Side-chain replacements in an antibody Fv against RsfS

The target is the ribosomal silencing factor RsfS from Eubacteriales: MEKMIKKIHELLLDKKAQDIVTLSLKEVTTIADYFIVATGTSSTHINALSEHIEKELAKEHVYPKHKEGKLRGEWVLMDYTDIVIHIFNKELRSYYDLERIWNDAKRIEI

The starting Fv, numbered sequentially along each chain, is: VH: EVQLVESGGGLVQPGGSLKLSCAASGFTISYENINWVRQAPGKGLEWVARIGTIWLAGDTYYADSVKDRFTISRDDSKNTAYLQMNNLKTEDTAVYYCAREQPPEFLSFDYWGQGTLVTVSS VL: QTVVTQEPSLTVSPGGTVTLTCGSSTGAVTTSNYANWVQQKPGQAPRGLIGSTSNRISGTPARFSGSLLGGKAALTLSGVQPEDEAEYYCLLLGSSYDVFGGGTKLTVL

The two are predicted to dock like this:
């Protein structure tokens, strides 16, 4: 688990994602163990981040259970069951404000 | 095929309570925002309430006209959303629709049910 | 209290072009309002046409287009058909509140 989170952070940094935050949802909800939240600068950038993660994880036979938002590339959600990745543009990150909504979640240092 | 089916409408006296249901099929209700929208006879549409996806912690929001009287909720095991309406007033008389809103892609009210009539009258 | 304002009624000939507008009491309508357009024919449930300013919802005919125009959301119908006679509602989204306009009755003559 910790190894997978670290890998996803590195993949996001490789393609210059901004404001990467990991939230632990353990002891808060059963929908996932972790959210990884990041900002992309454009729809092209957000989709490139998503594709990079998907391709690199596929090399280890890790596939998303569910994926949304690729058509517009404003909020791409990648559900890896225990880890859910959220890549927003700046506007939608502020609009939905997951860090405030999930304020009982602990931030994890990577 | 995506469908939303409202039920639970009827005649109720002022001060009474009623619980509406919105049964979803063809999609997982907890992955979408669900909204209640009402229309009084001969009037326009009025947004009433929203419940957010599981990714949004199921956060709830209400129009000022119904705040503290209405409660939106969701039962994921039944794929159904609800609107509990308490302390009903005659101005709550309307057809109540549920509508799906798709937040990751479009912030679009893309599917609507056919509505259920609530009449609040002595 | 946000008020969303639409023309009460408009008339257009078959084959013509008409633009419906949607203004906000709080200022200019932007892409951050994620404007929706909803069609309703007499005795029927509402039907979503446009979301997020300009995105045609599945099944929306190509003659419907959404845009921003002069600080308002706009719905343009090009090549209007008789079956387009309906009421059209604008919906502006906020993080805590959504607000419908009063609706525009479109008559096709």

All structures and binding effects described here are computed predictions, not measurements.

The first candidate changes heavy-chain glutamine 102 to serine, in CDR-H3, and is predicted to bind far worse. Gln102 has no steady contact with the target, yet with serine the model cannot place the Fv reliably. Contacts do not explain the loss, although glutamine may help shape the loop. The starting design remains the parent sequence.

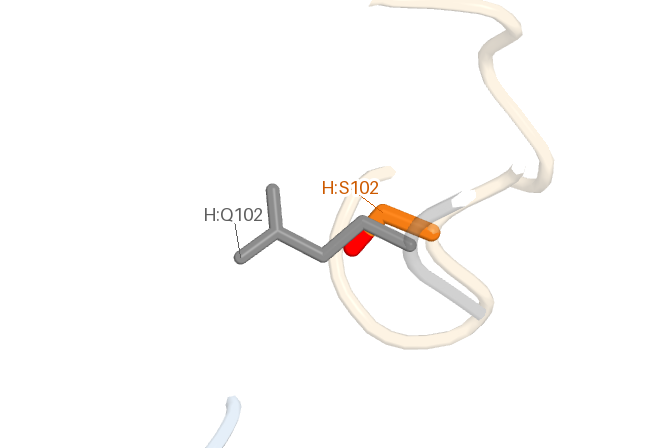
Heavy-chain glutamine 102 (gray, old) to serine (orange, new), with no target residue, otherwise blue, near enough to draw. Throughout, dashed lines are the polar contacts of just the one model drawn; a bond that most other predictions lack is treated as absent in the text.

The next candidate pairs heavy-chain leucine 107 to tryptophan with light-chain threonine 31 to tyrosine. Predicted affinity is far lower. In the parent sequence, Leu107 of CDR-H3 rests against target Tyr96 and Thr31 of CDR-L1 grazes target Glu91, while the candidate has no dependable binding pose. Both new side chains are larger and may crowd the interface, but their effects cannot be separated.

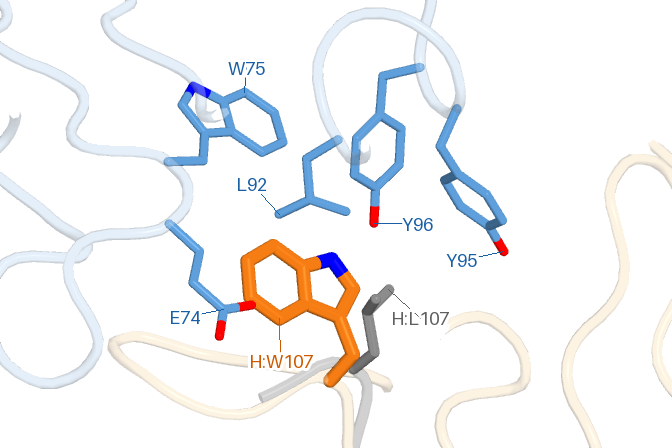
Heavy-chain leucine 107 to tryptophan, overlaid on the parent pose, with target Glu74, Trp75, Leu92, Tyr95 and Tyr96.

Changing light-chain threonine 31 to serine leaves predicted binding about the same. Either residue only brushes target Glu91. Serine keeps the hydroxyl and gives up a methyl group, which apparently contributes little here. The parent sequence keeps threonine.

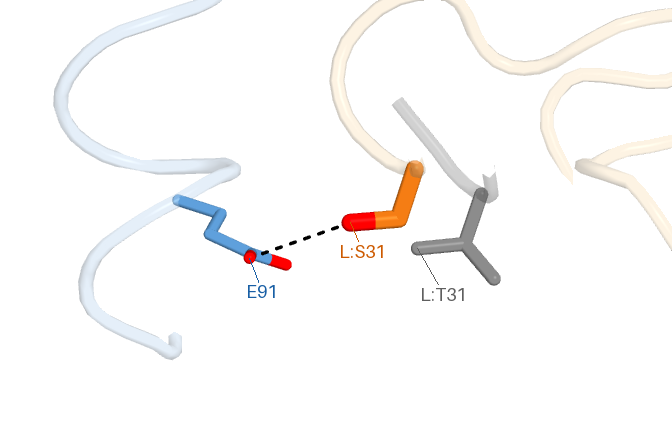
Light-chain threonine 31 to serine, beside target Glu91.

Heavy-chain tryptophan 55 to leucine, together with light-chain serine 95 to alanine, gives a far poorer predicted binder. Trp55 of CDR-H2 covers a largely hydrophobic patch of target Ile31, Phe35, Leu77, Val84 and His86, and makes a backbone hydrogen bond to target Trp102. Ser95 of CDR-L3 lies against target Tyr95. The candidate finds no convincing pose. Leucine may be too small for so broad a patch, though the light-chain replacement could also contribute.

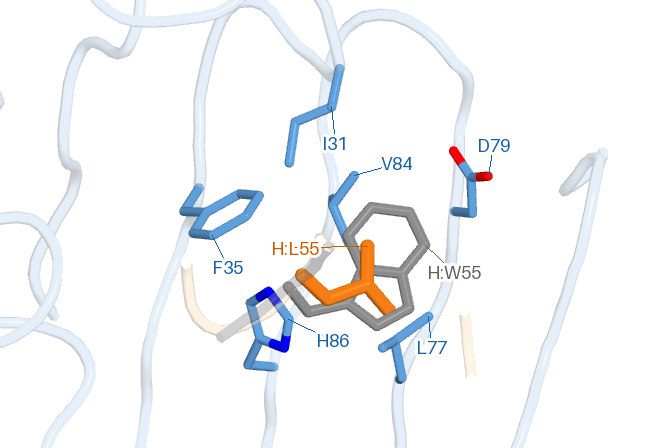
Heavy-chain tryptophan 55 to leucine, overlaid on the parent pose, with target Ile31, Phe35, Leu77, Asp79, Val84 and His86.

A candidate combining heavy-chain glutamate 32 to aspartate and heavy-chain phenylalanine 106 to glutamine is predicted to bind better. In CDR-H1, Asp32 still puts a negative charge near target Glu68, as Glu32 does. In CDR-H3, Phe106 leans on target Leu71 and Arg72, whereas Gln106 only just reaches Arg72. The shorter acid might ease repulsion, or a polar amide might suit position 106, but the contacts show no clear gain and neither replacement is tested alone. Both enter the parent sequence.

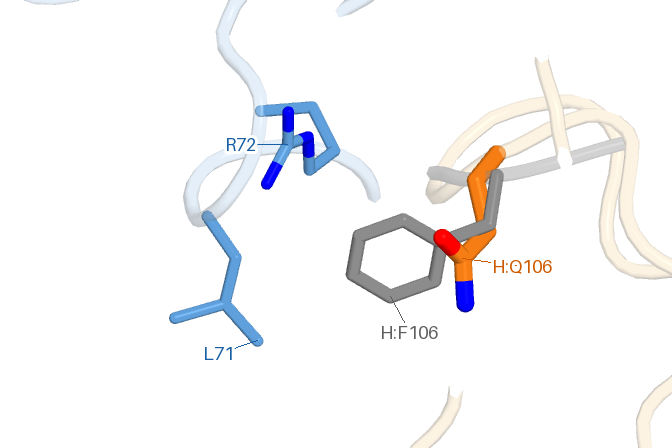
Heavy-chain phenylalanine 106 to glutamine, with target Leu71 and Arg72.

With heavy-chain tyrosine 31 changed to serine, the Fv is much less likely to bind, by the model. This CDR-H1 tyrosine lies against target His66. Serine instead forms a hydrogen bond to target Glu68, and heavy-chain Asp32 is no longer close to that acid. Both changes look favorable, so the lost ring contact probably matters more. Tyrosine stays.

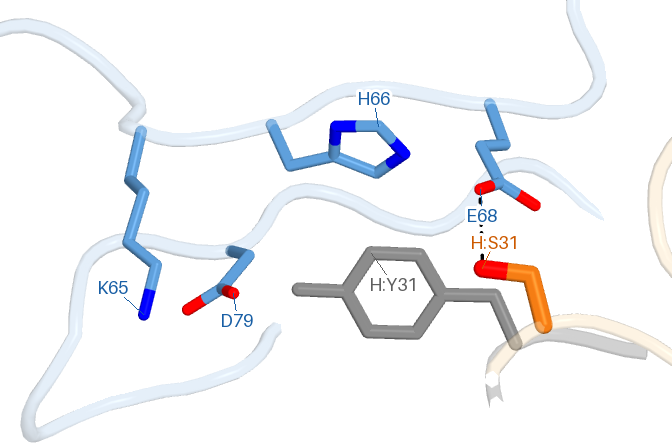
Heavy-chain tyrosine 31 to serine, with target Lys65, His66, Glu68 and Asp79.

Light-chain tyrosine 34 to methionine, in CDR-L1, is about level with the parent sequence by the score. Methionine meets the same target residues, Leu92 and Tyr95, which suggests that a flexible hydrophobic side chain can stand in for the ring. Elsewhere, heavy-chain Tyr31 loses target His66 and heavy-chain Leu56 loses target Trp75, while heavy-chain Asp32 escapes the nearby charge of target Glu68. These shifts may offset one another. The replacement is not kept.

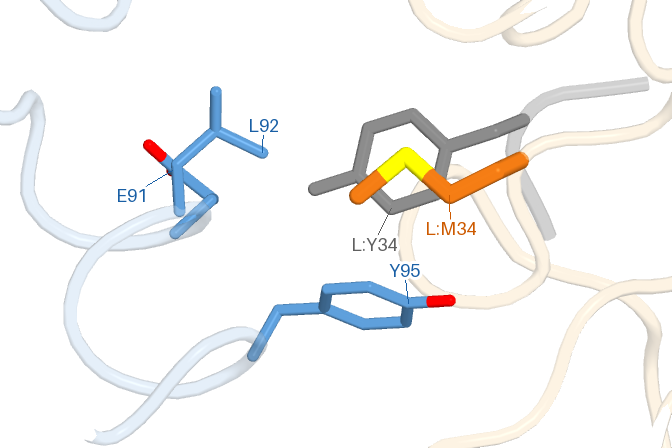
Light-chain tyrosine 34 to methionine, with target Glu91, Leu92 and Tyr95.

For heavy-chain alanine 57 to methionine, in CDR-H2, predicted affinity is much lower. Alanine sits against target Trp102, and with methionine no reliable complex emerges. A plausible reading is that the space beside the indole ring admits a methyl group but not a long side chain. Alanine stays.

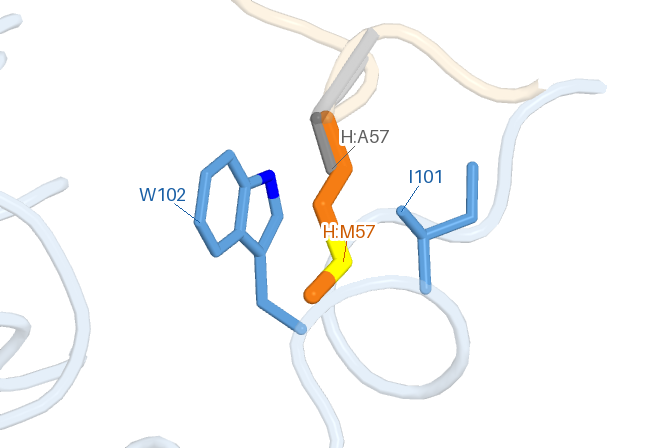
Heavy-chain alanine 57 to methionine, with target Ile101 and Trp102.

Heavy-chain tyrosine 31 to glutamine is far inferior by the score. The ring that meets target His66 is removed, and the model no longer settles on a pose. Glutamine is longer than serine yet also fares badly, so reach and hydrogen bonding do not seem to substitute for a flat aromatic face.

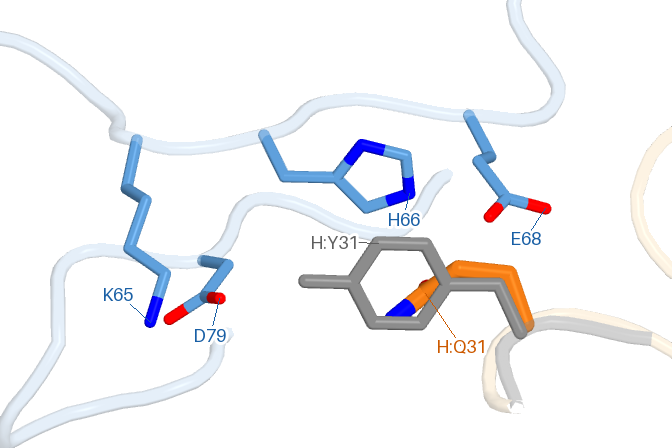
Heavy-chain tyrosine 31 to glutamine, overlaid on the parent pose, with target Lys65, His66, Glu68 and Asp79.

Heavy-chain tyrosine 31 to phenylalanine leaves predicted affinity essentially unchanged. Phenylalanine preserves the contact with target His66. Heavy-chain Ile54 loses target Ile31 and light-chain Asn55 loses target Arg72, while heavy-chain Asp32 is no longer near target Glu68. Taken with serine and glutamine, this result suggests that the ring matters and its hydroxyl is dispensable. The parent sequence retains tyrosine.

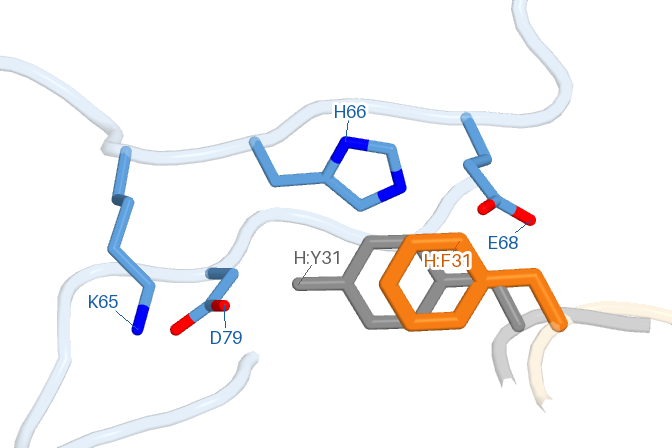
Heavy-chain tyrosine 31 to phenylalanine, with target Lys65, His66, Glu68 and Asp79.

Changing heavy-chain proline 104 to arginine, in CDR-H3, produces a much poorer predicted binder. Proline touches target Glu68 and Trp75. One might expect arginine to pair with the glutamate, but the candidate has no trustworthy pose to examine. Its charged group may be hard to accommodate at this partly hydrophobic site. The replacement is dropped.

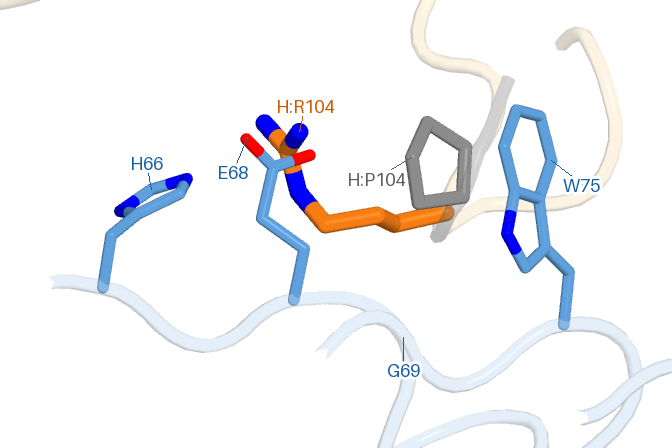
Heavy-chain proline 104 to arginine, overlaid on the parent pose, with target His66, Glu68, Gly69 and Trp75.

Changing heavy-chain proline 104 to glutamine gives a higher predicted affinity. Glutamine keeps the contacts with target Glu68 and Trp75 and adds one with target Gly69. It may help by covering more surface than proline without bringing the charge of arginine. Gln104 joins the parent sequence.

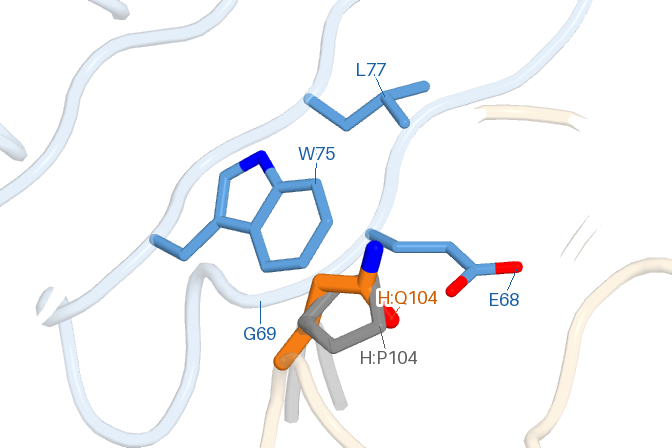
Heavy-chain proline 104 to glutamine, with target Glu68, Gly69, Trp75 and Leu77.

The next candidate carries heavy-chain tryptophan 55 to methionine and heavy-chain glutamine 104 to tyrosine, and is predicted to bind far worse. Met55 keeps target Phe35, Leu77, Val84 and His86 and the backbone hydrogen bond to target Trp102, but loses target Ile31. Tyr104 keeps the contacts of glutamine and adds target Leu77. Heavy-chain Tyr31 also gains target Leu77 and a hydrogen bond to target Asp79, while light-chain Gly94 loses its backbone hydrogen bond to target Tyr95. The new contacts evidently do not compensate, and this candidate alone cannot show which replacement is responsible. The parent sequence stands.

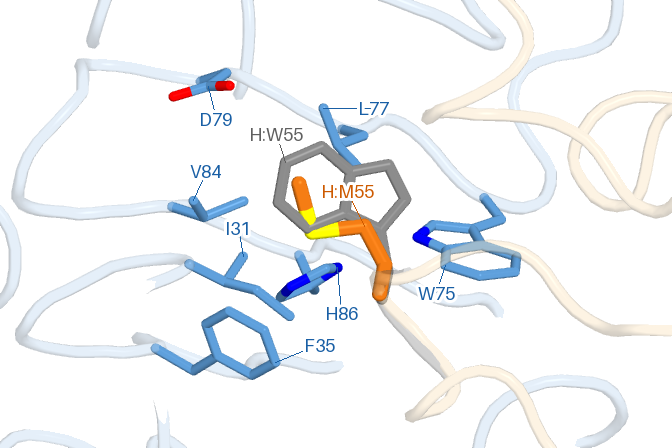
Heavy-chain tryptophan 55 to methionine, with target Ile31, Phe35, Trp75, Leu77, Asp79, Val84 and His86.

On its own, heavy-chain glutamine 104 to tyrosine is superior by the score and is carried forward. Tyrosine lies against target Glu68 and Trp75 but gives up Gly69. Heavy-chain Trp55 now also reaches target Trp75, and heavy-chain Glu105 meets target Leu71 and forms a hydrogen bond to its backbone. The neutral ring may therefore help partly by settling its neighbors. Since the previous candidate differs from this one only by heavy-chain Met55, its large loss points to the removal of tryptophan, whose broad, rigid ring methionine presumably cannot imitate.

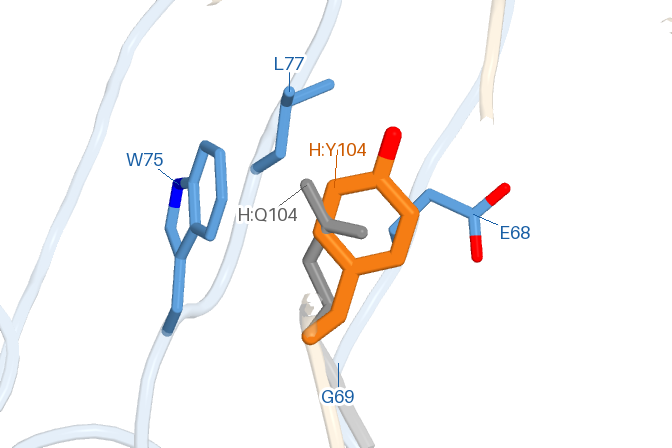
Heavy-chain glutamine 104 to tyrosine, with target Glu68, Gly69, Trp75 and Leu77.

This candidate is the best overall, with a confidently modelled interface and a far higher predicted affinity than the starting Fv. It differs from the start by heavy-chain Asp32, Tyr104 and Gln106.

Its sequence is: VH: EVQLVESGGGLVQPGGSLKLSCAASGFTISYDNINWVRQAPGKGLEWVARIGTIWLAGDTYYADSVKDRFTISRDDSKNTAYLQMNNLKTEDTAVYYCAREQPYEQLSFDYWGQGTLVTVSS VL: QTVVTQEPSLTVSPGGTVTLTCGSSTGAVTTSNYANWVQQKPGQAPRGLIGSTSNRISGTPARFSGSLLGGKAALTLSGVQPEDEAEYYCLLLGSSYDVFGGGTKLTVL

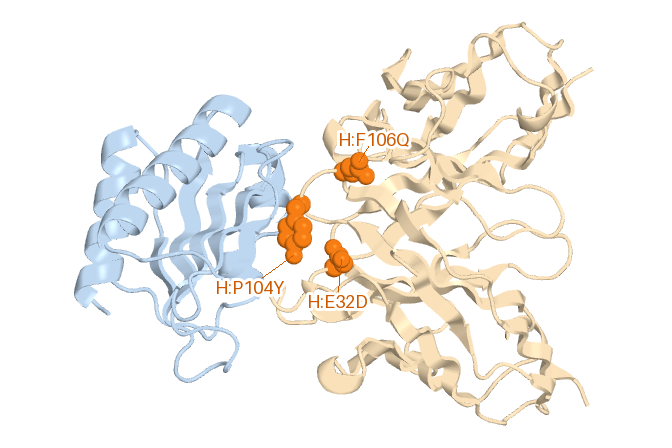
The final complex, with the target pale blue, the binder pale orange and side chains that differ from the start as orange spheres.

Against RsfS, the predictions favor heavy-chain Trp55 spread across the largely hydrophobic patch formed by target Ile31, Phe35, Trp75, Leu77, Val84 and His86. Heavy-chain Ile54 and Leu56 extend that nonpolar contact, and small heavy-chain Ala57 fits beside target Trp102. They also favor an aromatic ring at heavy-chain position 31, facing target His66, and an uncharged residue at heavy-chain position 104, facing target Glu68 and Trp75, with tyrosine the best of those tried. Heavy-chain Asp32 and Gln106 are supported only as a pair.

Around this center, the modelled interface places hydrophobic heavy-chain Leu107 and light-chain Tyr34 against target Leu92 and Tyr95, with methionine tolerated at the light-chain position. Polar residues supply hydrogen bonds: heavy-chain Glu105 to the backbone of target Leu71 and Arg72, light-chain Asn55 to target Arg72, and light-chain Thr31 and Ser32 to target Glu91.

In the heavy chain, the predictions argue against shrinking Trp55, removing the ring at position 31, and placing methionine at 57, serine at 102 or arginine at 104. They also disfavor enlarging heavy-chain Leu107 and light-chain Thr31 together. Overall, they favor preserving well-fitted aromatic contacts over trading them for a new hydrogen bond.